The target is a DNA-binding helix-turn-helix protein.

Target sequence (residues unprefixed): METINERIAWCIKDAGIKKAEFARRLNLSQPFVSELCSGKNNPSDRTIADICREFNISELWLRTGEGEPHIQRDEDEEFLEVMEQIHMSDDDLIKRIIKAYWFMEDDEKAAIRKLIDGFTKK

Starting antibody Fv (heavy chain H:, light chain L:, each numbered sequentially): VH: EVQLVESGGGLVQPGRSLRLSCTASGFTFSKYFMDWVRQAPGKGLEWVAEIMSEKYNYHTEYAESVKGRFTISRDDSKSIVYLQMNSLRTEDTALYYCTREQQLRGSYSSQVGMGVWGKGTTVTVSS VL: DIQMTQSPSSVSASVGDRVTITCRASQSKFPIVNWYQQKPGKAPKLLIYKDDILQSGVPSRFSGSGSGTDFTLTISSLQPEDFASYFCQQDWDDPSTFGGGTKVEME

Predicted complex (target, then binder):
Amino acid sequence: METINERIAWCIKDAGIKKAEFARRLNLSQPFVSELCSGKNNPSDRTIADICREFNISELWLRTGEGEPHIQRDEDEEFLEVMEQIHMSDDDLIKRIIKAYWFMEDDEKAAIRKLIDGFTKK
Amino acid sequence: EVQLVESGGGLVQPGRSLRLSCTASGFTFSKYFMDWVRQAPGKGLEWVAEIMSEKYNYHTEYAESVKGRFTISRDDSKSIVYLQMNSLRTEDTALYYCTREQQLRGSYSSQVGMGVWGKGTTVTVSS
Amino acid sequence: DIQMTQSPSSVSASVGDRVTITCRASQSKFPIVNWYQQKPGKAPKLLIYKDDILQSGVPSRFSGSGSGTDFTLTISSLQPEDFASYFCQQDWDDPSTFGGGTKVEME
Repeated sequence: METINERIAWCIKDAGIKKAEFARRLNLSQPFVSELCSGKNNPSDRTIADICREFNISELWLRTGEGEPHIQRDEDEEFLEVMEQIHMSDDDLIKRIIKAYWFMEDDEKAAIRKLIDGFTKK
Repeated sequence: EVQLVESGGGLVQPGRSLRLSCTASGFTFSKYFMDWVRQAPGKGLEWVAEIMSEKYNYHTEYAESVKGRFTISRDDSKSIVYLQMNSLRTEDTALYYCTREQQLRGSYSSQVGMGVWGKGTTVTVSS
Repeated sequence: DIQMTQSPSSVSASVGDRVTITCRASQSKFPIVNWYQQKPGKAPKLLIYKDDILQSGVPSRFSGSGSGTDFTLTISSLQPEDFASYFCQQDWDDPSTFGGGTKVEME
């Protein structure tokens, strides 16, 4: 990929979404995203930062093509990010599951682990 | 279990209207993008319309062949997707499938591909 | 609009054969391509999404690959239940579009 515009088009594919959804997540119009992908227009520094933050893209890679496209994160950083997304989401079930398990006694947690192990191993 | 059940198909004359319904169960309906896909007899698949989730303010997209005539909508409280079909033409004759988009692993807002399909409901537009 | 040109339109094959089906997108260097199986009288079933990710419950003999505008579905060792029609779909740009289909038939 030789241009920032081609790398932006790749980011949309890598995220596994349509251009319309990419535009909505960045608060951009779909015609403008199409222009960014085609090279008819170039992203501002703000747009680059937003893409990098929203889709976990290395700013160096997006600007230059050097390095890896995604920022490597350790398991603790990744876990915290997932928990923030769950917190901001409307998924009531996953929130209730996490709370229920967290407040269980150790023997109750052990029973849940055995049950889950039974489904996945058998 | 995840299910999509379409209803409302039938035989109608050109120029008339018909409303399809798709009842969803077994999943958190409000979080998923929903589509209508049709298949004319002996033909391939044609995407018709998409409606996004509440997070995206129920944004809709349409195939050019139906734009202005068809309206996709949803009622999250009832877990139903609708397709209002106005000014029907003979070329609209098809089996209409309701579909749920596939949710990417670990993402509630990123969806691509049609992972769940109903059995379809048949629409025949004929004089 | 992105057109998906799928080939071949049909394949005659035997159990155990390696079957390859291709799709070409008319434009875009980065289409997202999904693959579906459809048996007569049944709804399509998602096999592979985002080019090469296998849907849960789909046997590992199915695989997807592709780069640029050219995409391939491969069945490494055809089984009796695999005789069906197969469709590719691009799902990157609106309108989403399907290939014309490939019917895999018993030789």

All structures and binding effects described here are computed predictions, not measurements.

## Design 1

What does H:L104N/H:Q111S/L:P31E do to the starting antibody's binding?

Result: It leaves predicted binding about unchanged. H:N104 trades leucine's packing on G16 for a hydrogen bond to E21, H:S111 stays peripheral, and L:E31 keeps the backbone hydrogen bond to K13. Gains and losses may cancel, and the start remains the current lead.

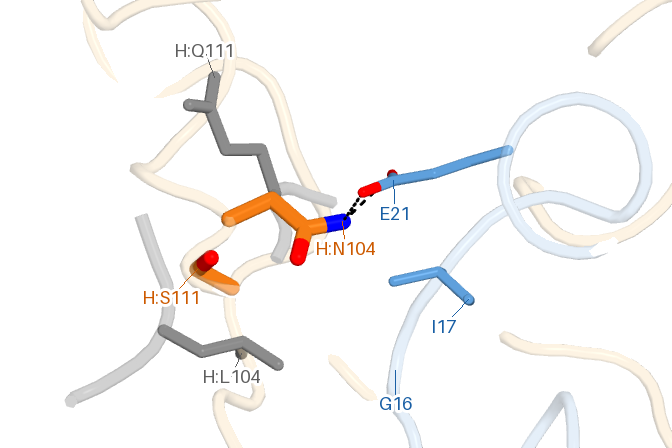
H:L104N/H:Q111S near G16, I17 and E21, with the old binder overlaid on the new pose, old side chains gray, new ones orange and target residues blue. Here and below, any dashes link polar atoms that lie close in one sampled model; the text goes by what most predictions agree on, which may be fewer bonds.

## Design 2

True or false: relative to the current lead, L:K29I/L:F30Y/L:P31V would favor binding?

Result: False; it is predicted to disfavor binding. In the current lead, L:K29 forms a salt bridge with E6, L:F30 rests against M1, A9, W10 and K13, and the L:P31 backbone bonds to K13. Isoleucine cannot keep that bridge, but the variant cannot be placed reliably on the target, so the cause is uncertain.

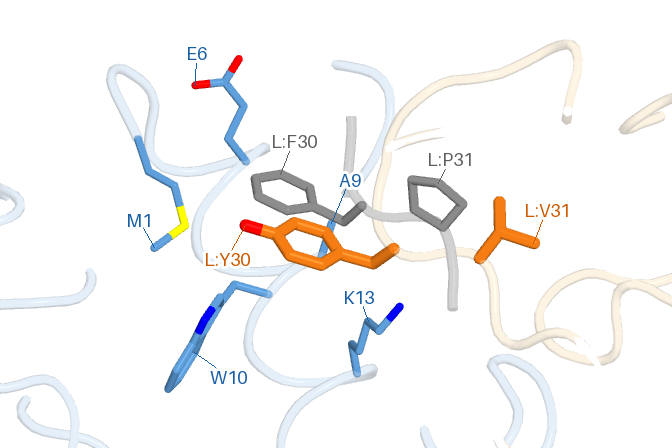
L:F30Y/L:P31V with M1, E6, A9, W10 and K13.

## Design 3

Would you expect H:L104R/H:S110R/L:D51E to loosen the antibody's hold?

Result: Yes, the modelled hold loosens. Beforehand, H:L104 lies against G16, H:S110 grazes the target, and L:D51 pairs with K13. Two bulky arginines may be hard to accommodate, but the new pose is too uncertain to tell.

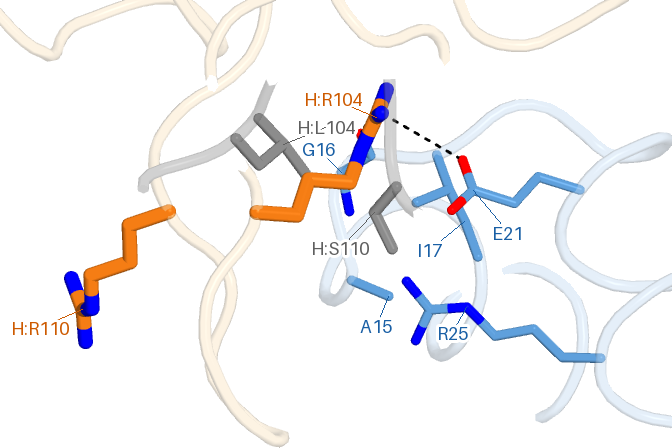
H:L104R/H:S110R with A15, G16, I17, E21 and R25.

## Design 4

How does binding shift, if at all, with H:L104G?

Result: Predicted binding shifts upward, and this design becomes the current lead. Leucine's contact with G16 disappears and glycine makes no lasting contact, so contacts do not explain the gain. Less bulk or more backbone freedom may help this loop, CDR-H3, settle.

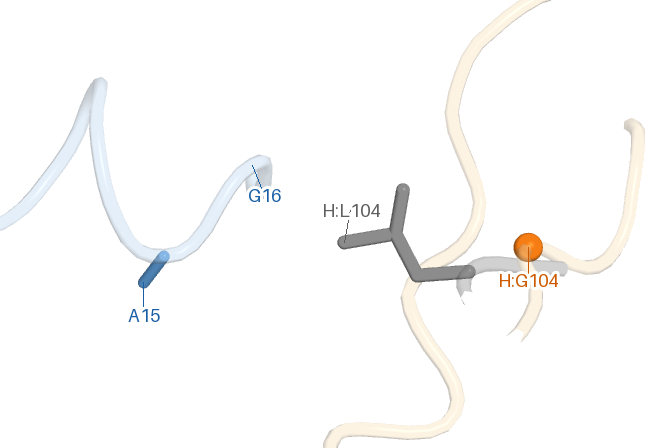
H:L104G beside A15 and G16.

## Design 5

Does H:Q111S/L:P31V impair binding?

Result: No, it improves predicted binding, and both replacements are carried forward. H:S111, like the glutamine, only brushes the target, while L:V31 preserves the backbone bond to K13. Nearby, H:S110 gains a hydrogen bond to E21 and H:V112 a backbone bond to G16, although L:D91 loses its salt bridge with K18. The benefit may be indirect, and neither replacement can be credited alone.

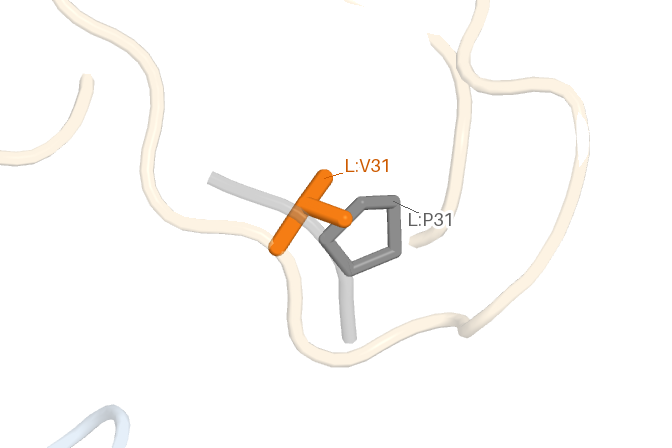
L:P31V, with no target residue near enough to draw.

## Design 6

What happens to binding in the H:H59D/H:R105Q variant?

Result: It likely stays put. In CDR-H2, H:D59 keeps histidine's packing against R24 and adds a salt bridge, while H:Q105 skims Q85 as arginine did. The new charge pair may only repay the cost of shedding water. Neither replacement is kept.

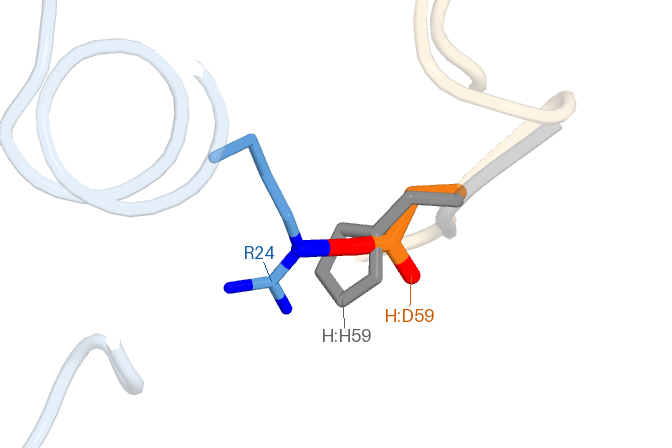
H:H59D beside R24.

## Design 7

Can you explain what L:K50T does to binding?

Result: It impairs predicted binding and is dropped. The CDR-L2 lysine only grazes G16, and threonine only grazes K13, so direct contacts explain little. Elsewhere, packing on G16, I17 and A20 is lost, which may outweigh the polar contacts gained.

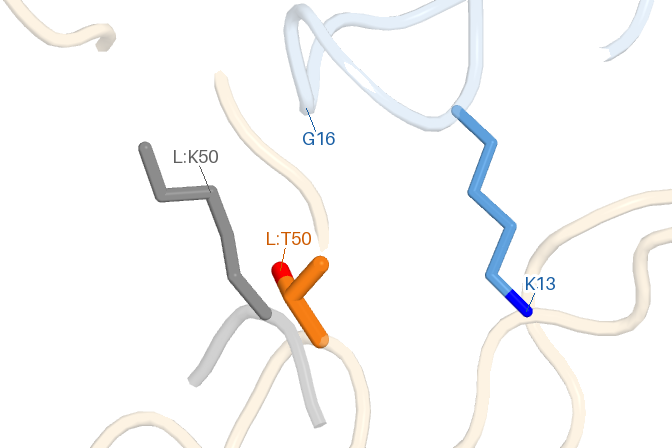
L:K50T with K13 and G16.

## Design 8

True or false: relative to the current lead, H:S107R would favor binding?

Result: True, by prediction, and it joins the current lead. Serine hydrogen-bonds to R25, whereas arginine forms a salt bridge with D14, lies against H70 and bonds through its backbone to R73. Its neighbors H:G106 and H:Y108 gain hydrogen bonds to Q85 and the F55 backbone, respectively. A long, positive side chain reaching D14 seems to anchor CDR-H3 despite the like charge of R73.

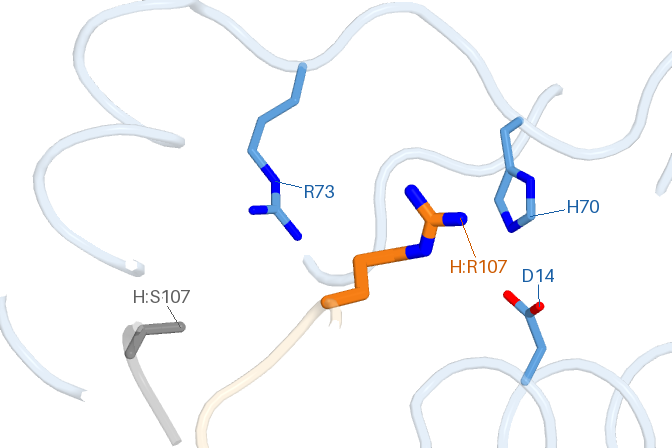
H:S107R with D14, H70 and R73, the old binder overlaid on the new pose.

## Design 9

Would you expect H:G106S/H:S111G/L:F30I to loosen the hold?

Result: Yes, the predicted hold loosens greatly. H:S106 adds contacts with E81, and H:G111 bonds through its backbone to G16 instead of E21. L:I30 loses the aromatic ring's packing on M1 and W10, while H:R107 and H:Y108 lose their bonds to R73 and F55. Both the missing ring and a disturbed CDR-H3 could contribute.

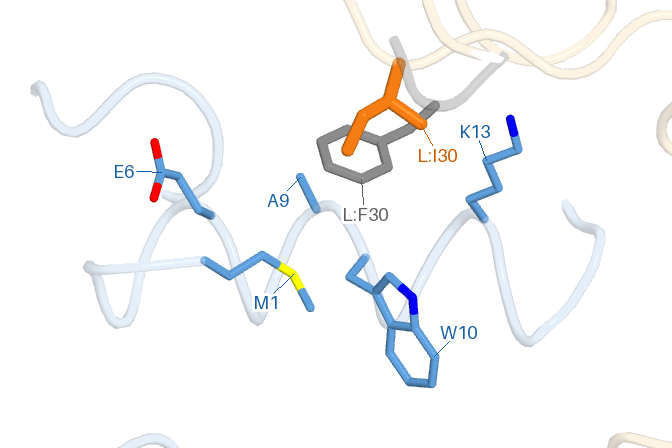
L:F30I with M1, E6, A9, W10 and K13.

## Design 10

Can you tell how binding shifts, if at all, with H:G106E?

Result: Computed binding shifts downward. Glycine's backbone bond to Q85 gives way to glutamate packing against E81 and Q85, and H:R107 loses its H70 contact and its bond to R73. Repulsion from E81, added bulk or reduced flexibility may unsettle the loop.

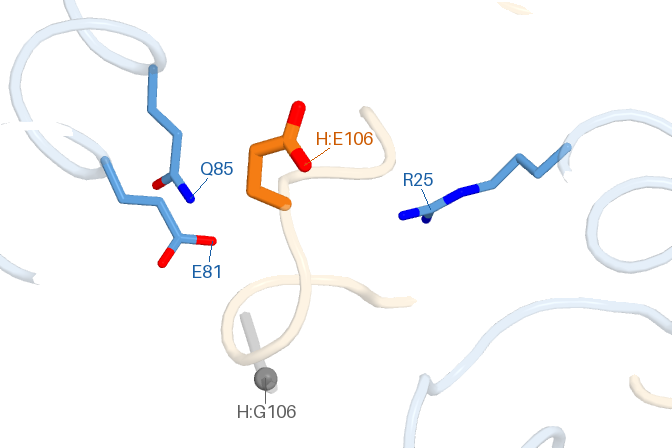
H:G106E with R25, E81 and Q85, the old binder overlaid on the new pose.

## Design 11

Does H:Y56F/H:R100K/L:I32V impair binding?

Result: Yes, predicted binding is severely impaired. Lacking tyrosine's hydroxyl, H:F56 loses hydrogen bonds to E21 and R25. H:K100 fails to keep arginine's salt bridge with D90, and the smaller L:V32 no longer sits against G16 and I17. Each conservative replacement removes an interaction, but their shares of the loss cannot be separated.

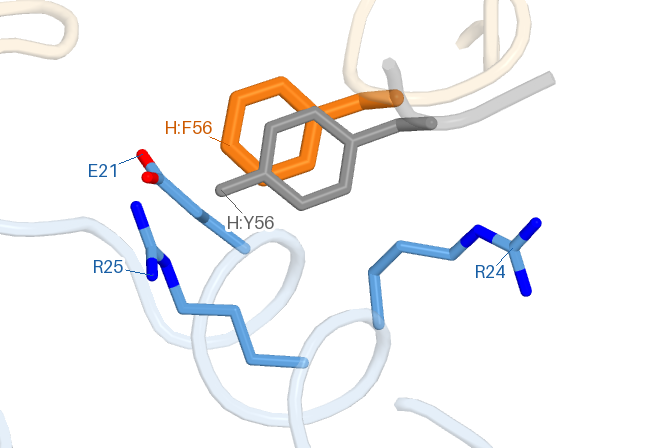
H:Y56F with E21, R24 and R25.

## Design 12

What happens to binding in the H:Q103I variant?

Result: It is expected to stay about the same, so the current lead stands. Glutamine and isoleucine both rest against M88, suggesting that this contact tolerates either a polar or a nonpolar side chain.

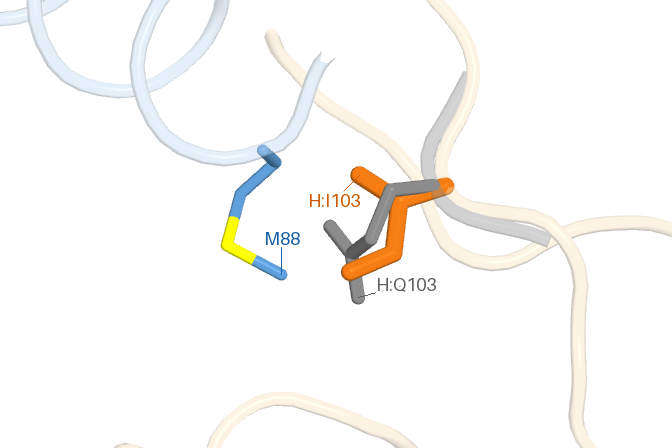
H:Q103I beside M88.

## Design 13

What does H:S111Q/L:F30Y/L:I32L do to binding?

Result: It enhances predicted binding, and all three replacements enter the current lead. H:Q111 restores the starting residue and keeps the backbone bond to E21. In CDR-L1, L:Y30 retains ring contacts with A9, W10 and K13 but not M1, and L:L32 packs against K13 and I17 instead of G16 and I17. H:R107 also gains a bond to the D14 backbone. A better overall fit is plausible, though no single replacement is isolated.

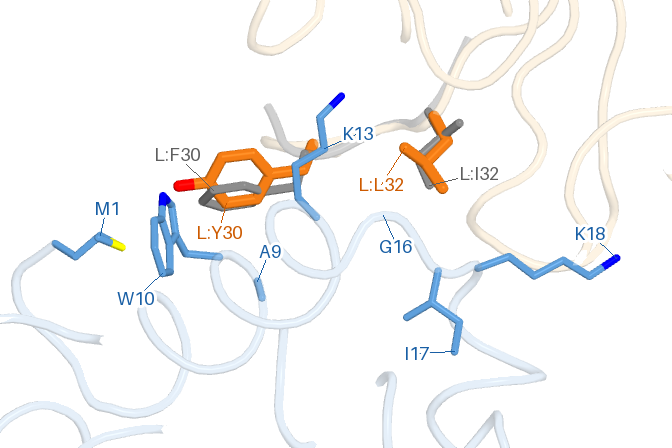
L:F30Y/L:I32L with A9, W10, K13, G16 and I17.

## Design 14

True or false: relative to the current lead, H:R107Y/L:D93E would favor binding?

Result: False; predicted binding is essentially unaffected, and neither replacement is kept. H:Y107 gives up the bonds to D14 but lies against R73 and E78. In CDR-L3, L:E93 keeps the K19 salt bridge and hydrogen-bonds to S34 instead of Q30. Aromatic packing and relief of repulsion from R73 may offset the loss, or L:E93 may compensate.

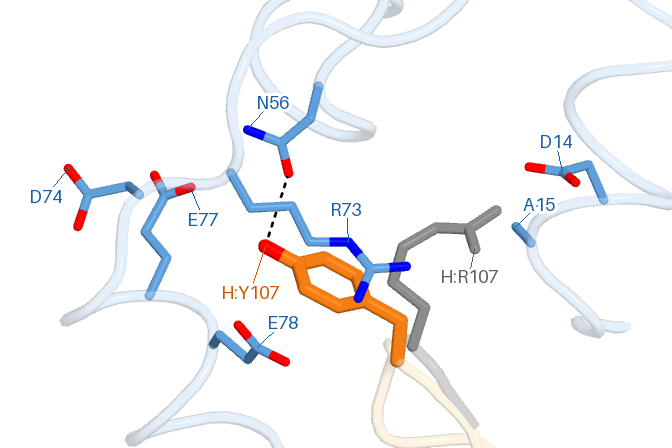
H:R107Y with D14, R73, E78 and their neighbors.

## Design 15

Would you expect H:R107D to loosen the hold?

Result: Yes, the computed hold loosens, and arginine stays. Aspartate loses the interactions with D14 and R73 and merely brushes A15 and Q85, while H:Y32 loses its contacts with M88. A short, negative side chain can apparently provide neither arginine's pairing with D14 nor tyrosine's packing.

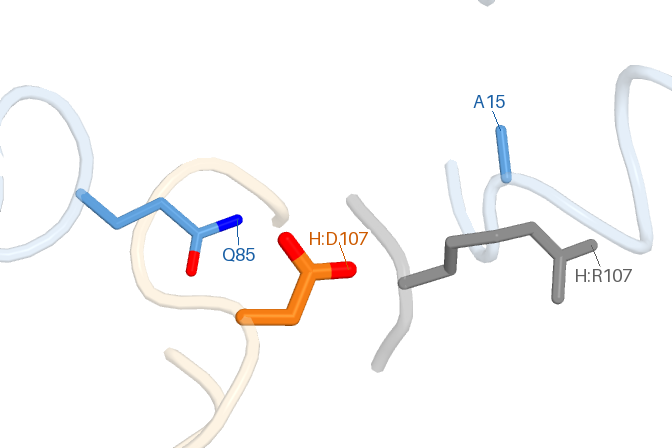
H:R107D with A15 and Q85, the old binder overlaid on the new pose.

## What the target favors

Design 13 is the best overall, with predicted binding far better than the start and a confidently modelled interface. It differs from the start by H:L104G/H:S107R/L:F30Y/L:P31V/L:I32L.

Final sequence: VH: EVQLVESGGGLVQPGRSLRLSCTASGFTFSKYFMDWVRQAPGKGLEWVAEIMSEKYNYHTEYAESVKGRFTISRDDSKSIVYLQMNSLRTEDTALYYCTREQQGRGRYSSQVGMGVWGKGTTVTVSS VL: DIQMTQSPSSVSASVGDRVTITCRASQSKYVLVNWYQQKPGKAPKLLIYKDDILQSGVPSRFSGSGSGTDFTLTISSLQPEDFASYFCQQDWDDPSTFGGGTKVEME

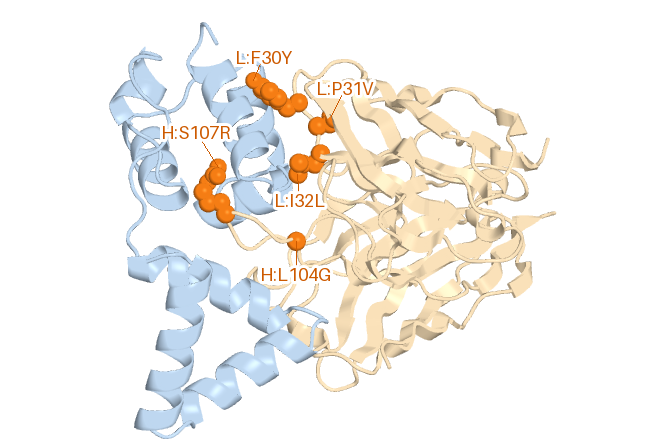
The whole final complex, with the target pale blue, the binder pale orange and side chains that differ from the start as orange spheres.

The predictions favor aromatic side chains against the target's helices: L:Y30 on A9, W10 and K13, L:W92 on I12 and K19, H:Y108 on A15, F55 and E81, and H:Y56 on E21, R24 and R25, with a hydrogen bond to E21. Complementary charges surround them. L:D51 meets K13, H:E50 and H:E101 meet K18, L:D93 meets K19, and H:R100 meets D90. Many of these roles rest on modelled contacts rather than isolated replacements.

Single replacements give the clearest guidance, favoring glycine at H:104 and H:106, lysine at L:50, and arginine at H:107, where tyrosine may also serve. The predictions argue against acidic residues at H:106 or H:107 and threonine at L:50. Less certainly, because these came in combinations, they also discourage crowding H:104 and H:110 with arginines, removing the ring at L:30 or the hydroxyl at H:56, and shortening H:R100 or the aliphatic side chain at L:32.